Engineer: The target is the cell shape determination protein CcmA from Bacteroidales: MFFRKKKKVRYESDEEVQVDAFINLPTKTTITGDLRAERAVRVDCDFKGNIVTTERVVISREGRVEGNVKCSSALISGRVRGNIVALEALTLQVPAHIKGNILTKNIYIEPGVVIDGVYKIIEDKSYIVSRDKKNY

The starting nanobody, numbered sequentially, is: QVQLVESGGGLVQAGGSLRLSCAASGSITDMDNVGWYRQAPGKQRELVAAIYMFDVPEYADSVKGRFTISRDNAKNTVYLQMNSLKPGDTAVYYCNLERFGPGGLDDYWGQGTQVTVSS

Analyst: Every structure and binding effect here is a computed prediction, presumably a reasonable guess, but not a measurement.

Engineer: The binder's L105, in CDR3, rests against target V118 and K120. What's the verdict on L105S?

Analyst: Unfavourable, with much weaker predicted binding. The binder has no reliable placement, probably because small, polar serine cannot cover valine and the hydrocarbon stem of lysine.

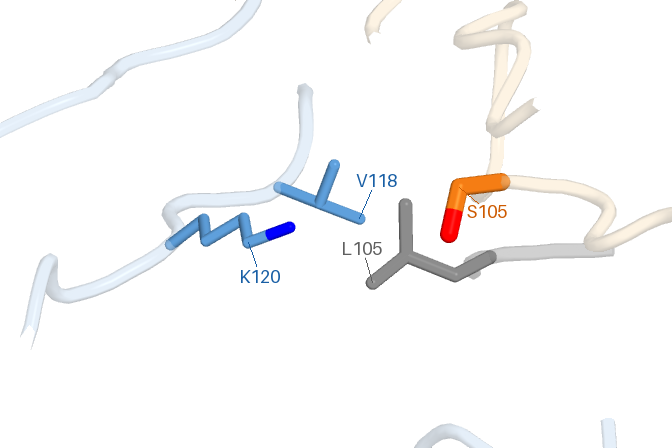
L105S beside target V118 and K120, with the old side chain gray, the new one orange and target residues blue. The close-ups each come from a single predicted structure, whose polar contacts are dashed; the text goes by what most predictions agree on, which may be fewer bonds.

Engineer: In CDR2, M53 touches target N83, V85 and N101 through L103, while F54 touches target N50, V52, N68 through K70, and V85. Do M53T and F54Q together make this binder stickier?

Analyst: No, far less sticky in the prediction, with no dependable pose. Losing nonpolar bulk is the likely cause, though this step cannot separate the swaps.

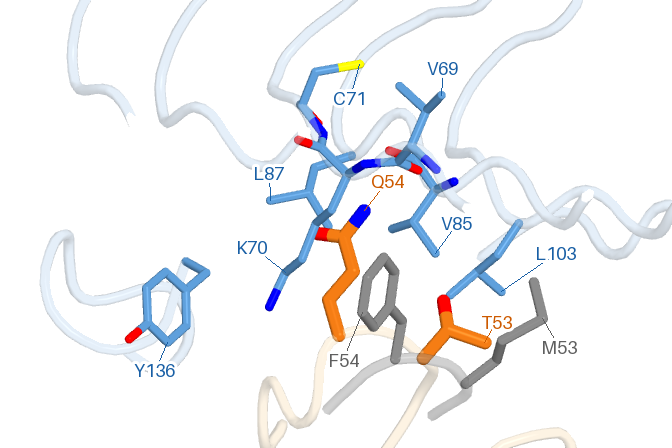
M53T and F54Q laid onto the earlier pose, near target K70, V85 and L103.

Engineer: Binder D55 has a backbone hydrogen bond with target K70, and binder Y59 has no lasting contact. Should I prioritize D55E with Y59N?

Analyst: No, deprioritize the pair; predicted binding falls. E55 only grazes K70, and N59 makes no steady contact. The binder shifts, its M31 leaving target N83 and its F54 leaving target V69. The lost hydrogen bond may matter, but either swap could be responsible.

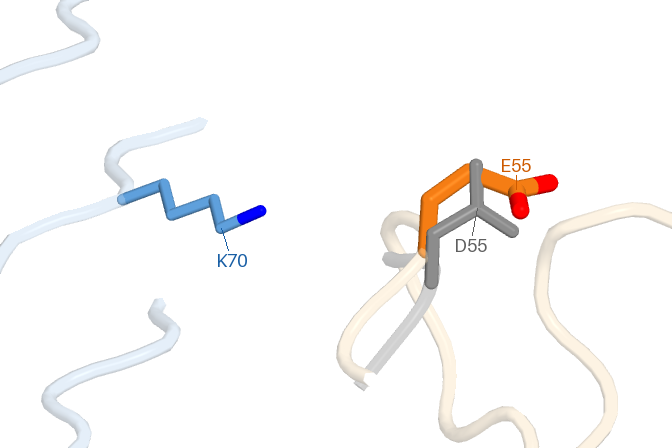
D55E beside target K70.

Engineer: What's the verdict on P57L, at a CDR2 proline with no stable target contact?

Analyst: Unfavourable, with weaker modelled binding. L57 pairs backbones with target V129 and lies against V129 and R131, while binder E58, Y59 and K64 engage target Y127 or I128. But the pose moves, separating binder F54 from target V69 and binder F100 from target K120. Those losses may outweigh the gains.

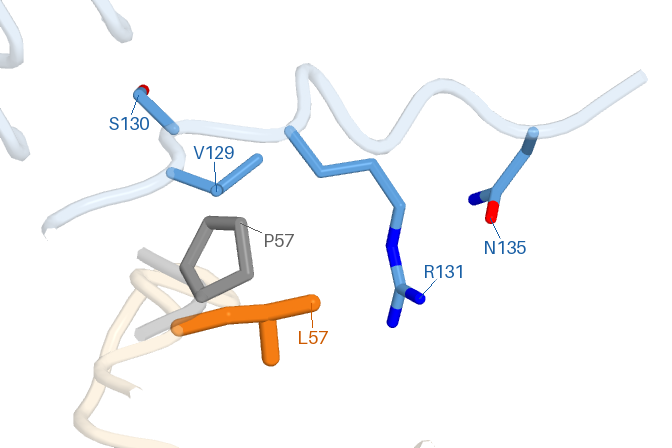
P57L near target V129, S130 and R131.

Engineer: Binder E58 just brushes target I122 and E123. Does E58N make it stickier?

Analyst: Yes, it's predicted to be stickier, and it becomes the current lead. N58 only brushes I122, so the contacts don't explain the gain. Removing a negative charge near E123 might relieve repulsion.

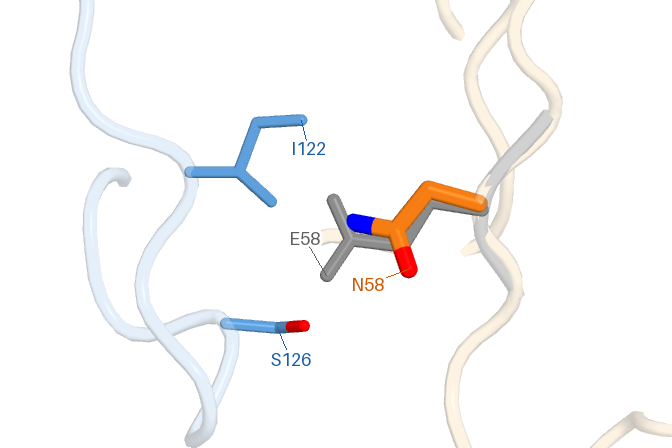
E58N near target I122 and S126, with the old binder laid onto the new pose.

Engineer: In CDR2, Y52 sits against target L103, K120 and I122. Should I prioritize Y52F?

Analyst: No; expected binding falls sharply against the current lead. F52 keeps those neighbours, but the binder shifts, its F54 gaining target V52 and its F100 losing target K120. Only a hydroxyl is removed, so that group may help set the binder's orientation.

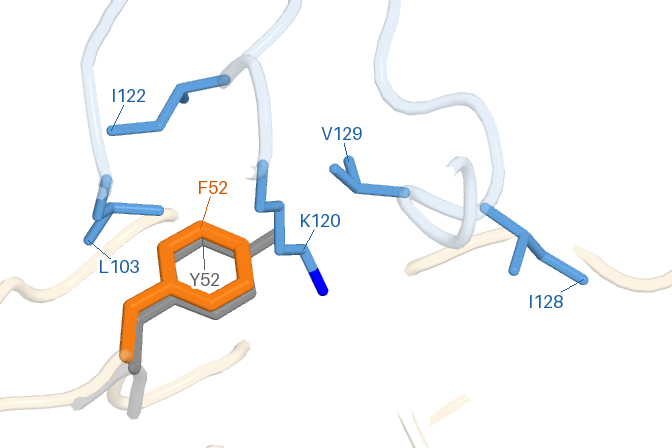
Y52F among target L103, K120 and I122.

Engineer: Binder F54 now contacts target N68, K70 and V85, with a backbone hydrogen bond to K70. What's the verdict on F54N?

Analyst: Very unfavourable: computed binding is much weaker, and no convincing pose emerges. Asparagine is probably too small and polar to cover the patch around V85.

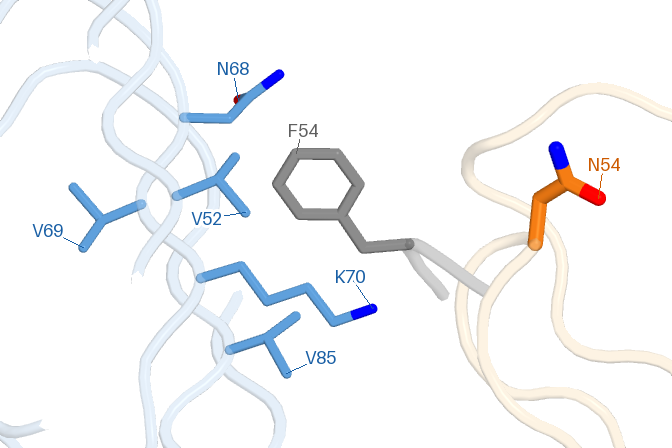
F54N laid onto the earlier pose, near target N68, K70 and V85.

Engineer: G101 in CDR3 skims target V118. Does G101R make the binder stickier?

Analyst: No, it's modelled as far less sticky. R101 finds no steady partner, and as the pose changes, binder M53 loses target N101 and binder F100 loses target K120. Glycine may allow a loop shape that arginine disfavours.

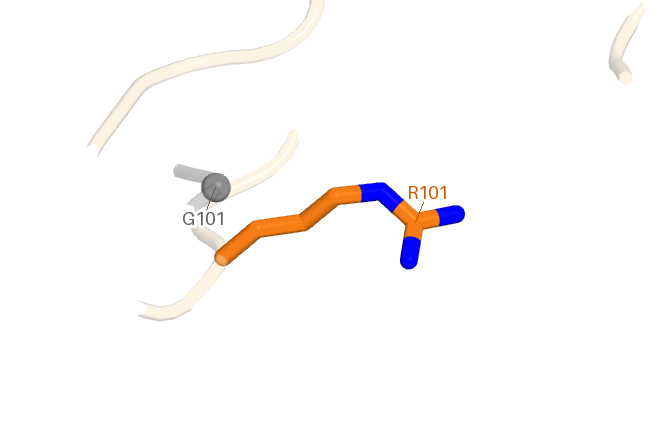
G101R, with no target residue close enough to draw.

Engineer: Next door, binder F100 lies against target N101, V118 and K120. Should I prioritize F100L?

Analyst: No, deprioritize it; predicted binding drops steeply, and the placement becomes uncertain. Leucine is also hydrophobic, which suggests this spot needs the breadth of an aromatic ring.

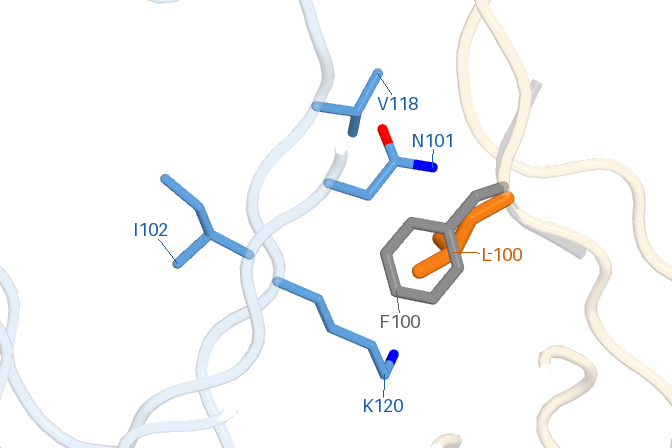
F100L near target N101, V118 and K120.

Engineer: In the current lead, L105 leans on target K120. What's the verdict on L105I?

Analyst: Unfavourable, with weaker expected binding. I105 meets target V118 instead, and binder F100 also loses K120. Branching closer to the backbone may spoil the fit around that lysine.

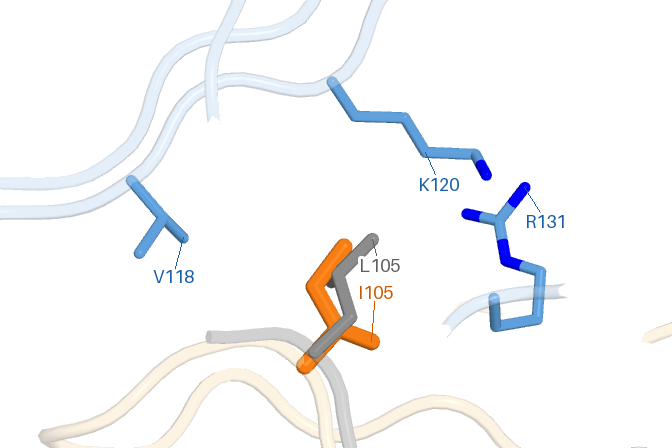
L105I near target V118 and K120.

Engineer: Does L105K, at that same contact with target K120, make the binder stickier when paired with D107E, at a CDR3 position with no regular partner?

Analyst: No, far less sticky by prediction, without a trustworthy pose. A positive charge beside K120 could be repelled, but D107E's share is unknown.

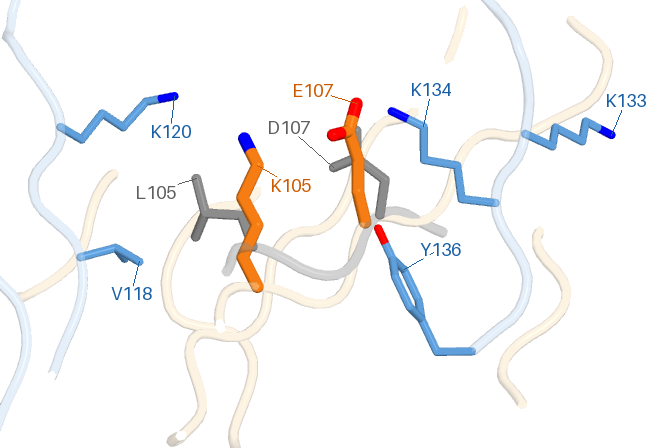
L105K and D107E with target V118, K120 and K133.

Engineer: Should I prioritize F54L, replacing the binder's ring against target N68, K70 and V85?

Analyst: Yes, prioritize it; predicted binding rises, and it joins E58N in the current lead. L54 keeps N68, V85 and the backbone hydrogen bond to K70, although packing against K70 goes and binder M53 loses V85. Given the asparagine result, nonpolar character seems to matter here more than a ring. The contacts don't show why leucine does better.

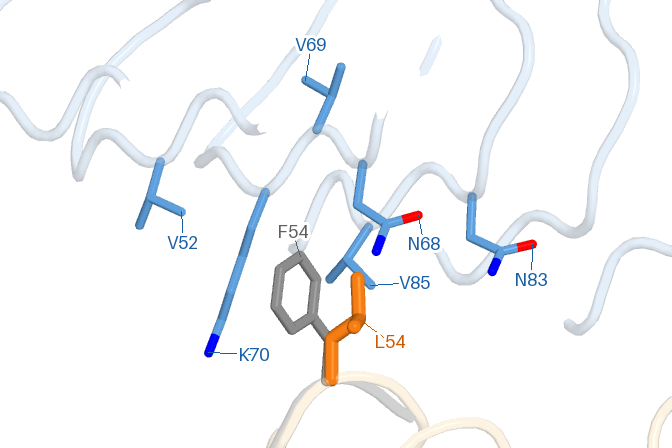
F54L beside target N68, K70 and V85.

Engineer: Binder P57 still lacks a steady partner, and F100 covers target N101, V118 and K120. What's the verdict on P57L with F100W?

Analyst: Favourable: modelled binding improves, and both enter the current lead. W100 keeps those contacts, while L57 pairs backbones with target V129 and touches V129 and R131. The pose adjusts, bringing binder M53 to target V85, L54 to target Y136 and D55 to target R131.

P57L alone does worse in the starting design, where F100 loses K120. The larger tryptophan may preserve that contact through the shift, but E58N and F54L are also present now, so neither new swap gets sole credit.

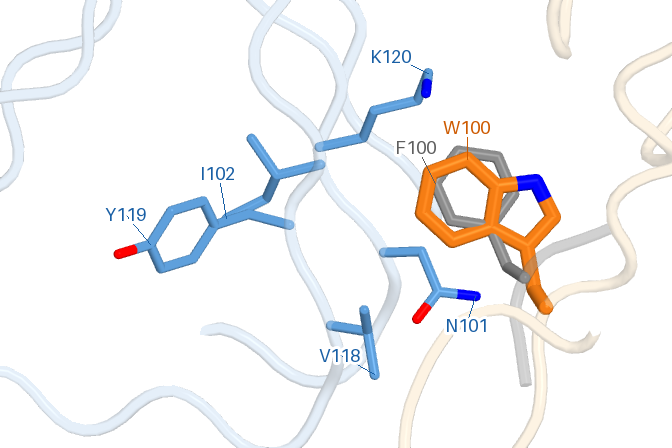
F100W beside target N101, V118 and K120.

Engineer: Binder Y52 still meets target L103, K120 and I122, and G101 grazes target V118. Do Y52F and G101R together make this lead stickier?

Analyst: No, it's computed to be much less sticky. F52 loses I122, and R101 has no stable contact. Binder N58 and D61 gain hydrogen bonds to target Y127 and K125 respectively, but binder L54 loses target Y136, and both W100 and L105 release target K120. Uncovering that lysine may be costly, and each swap also hurts on its own in earlier steps.

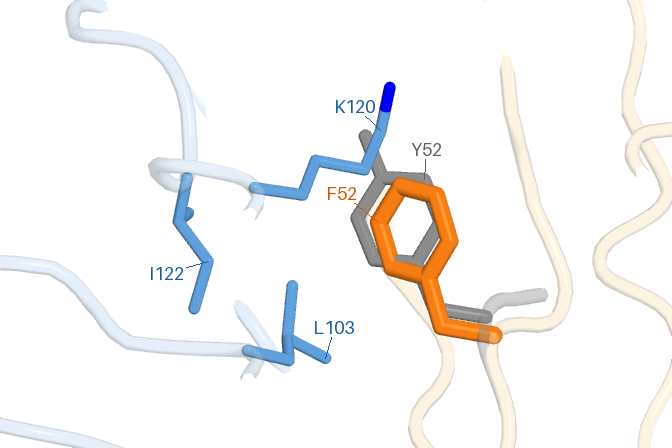
Y52F near target L103, K120 and I122.

Engineer: Should I prioritize L105V, where the binder's leucine rests on target K120?

Analyst: No, deprioritize it; expected binding falls. V105 touches target V118 instead, and although binder W100 gains target I102, that apparently doesn't compensate. Like isoleucine, valine branches near the backbone and seems poorly shaped to reach K120.

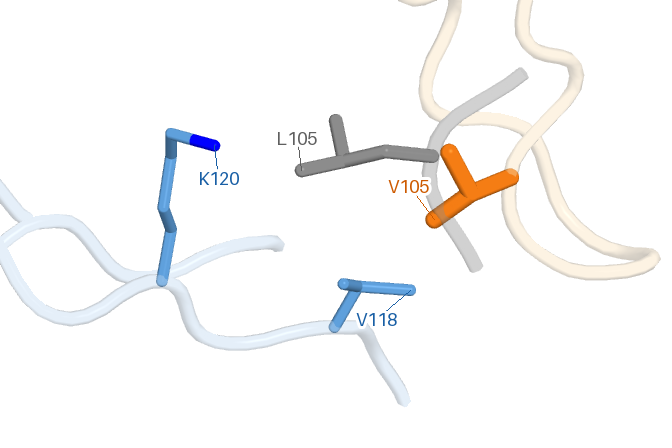
L105V beside target V118 and K120.

Engineer: Which design comes out best overall?

Analyst: The one carrying F54L, P57L, E58N and F100W. Its interface is confidently modelled, and it is predicted to bind far better than the start: QVQLVESGGGLVQAGGSLRLSCAASGSITDMDNVGWYRQAPGKQRELVAAIYMLDVLNYADSVKGRFTISRDNAKNTVYLQMNSLKPGDTAVYYCNLERWGPGGLDDYWGQGTQVTVSS

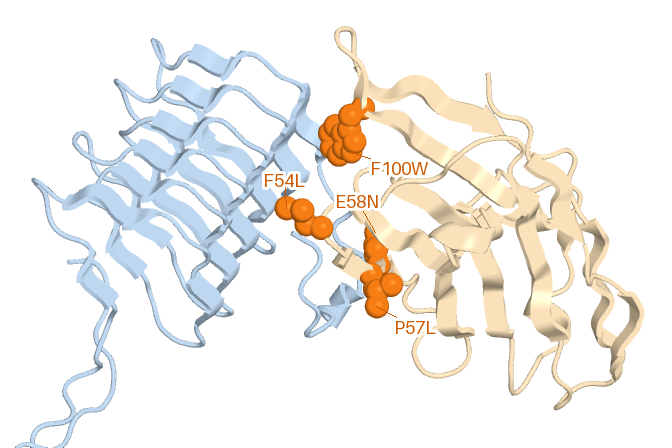
The whole final complex, with the target pale blue, the binder pale orange and side chains that differ from the start as orange spheres.

Engineer: So what does this target want from a binder?

Analyst: The predictions favour a largely nonpolar CDR2 over the target's strands around V85 and L103: tyrosine at 52 with its hydroxyl, M53, leucine at 54, and V56. Backbone hydrogen bonds tie binder 54 and 55 to target K70, L57 to target V129, and Y59 to target Y127. At 58 they favour neutral asparagine, which in the best design hydrogen bonds to target S126.

In CDR3, they favour surrounding target K120 with a salt bridge from E98, a broad aromatic at 100 and leucine at 105, while keeping glycine at 101. L57 and W100 are supported only as a pair.

They disfavour polar replacements at binder 54 or 105, isoleucine or valine at 105, leucine at 100, phenylalanine at 52 and arginine at 101. Extra contacts elsewhere don't appear to make up for loosening the packing around target K120.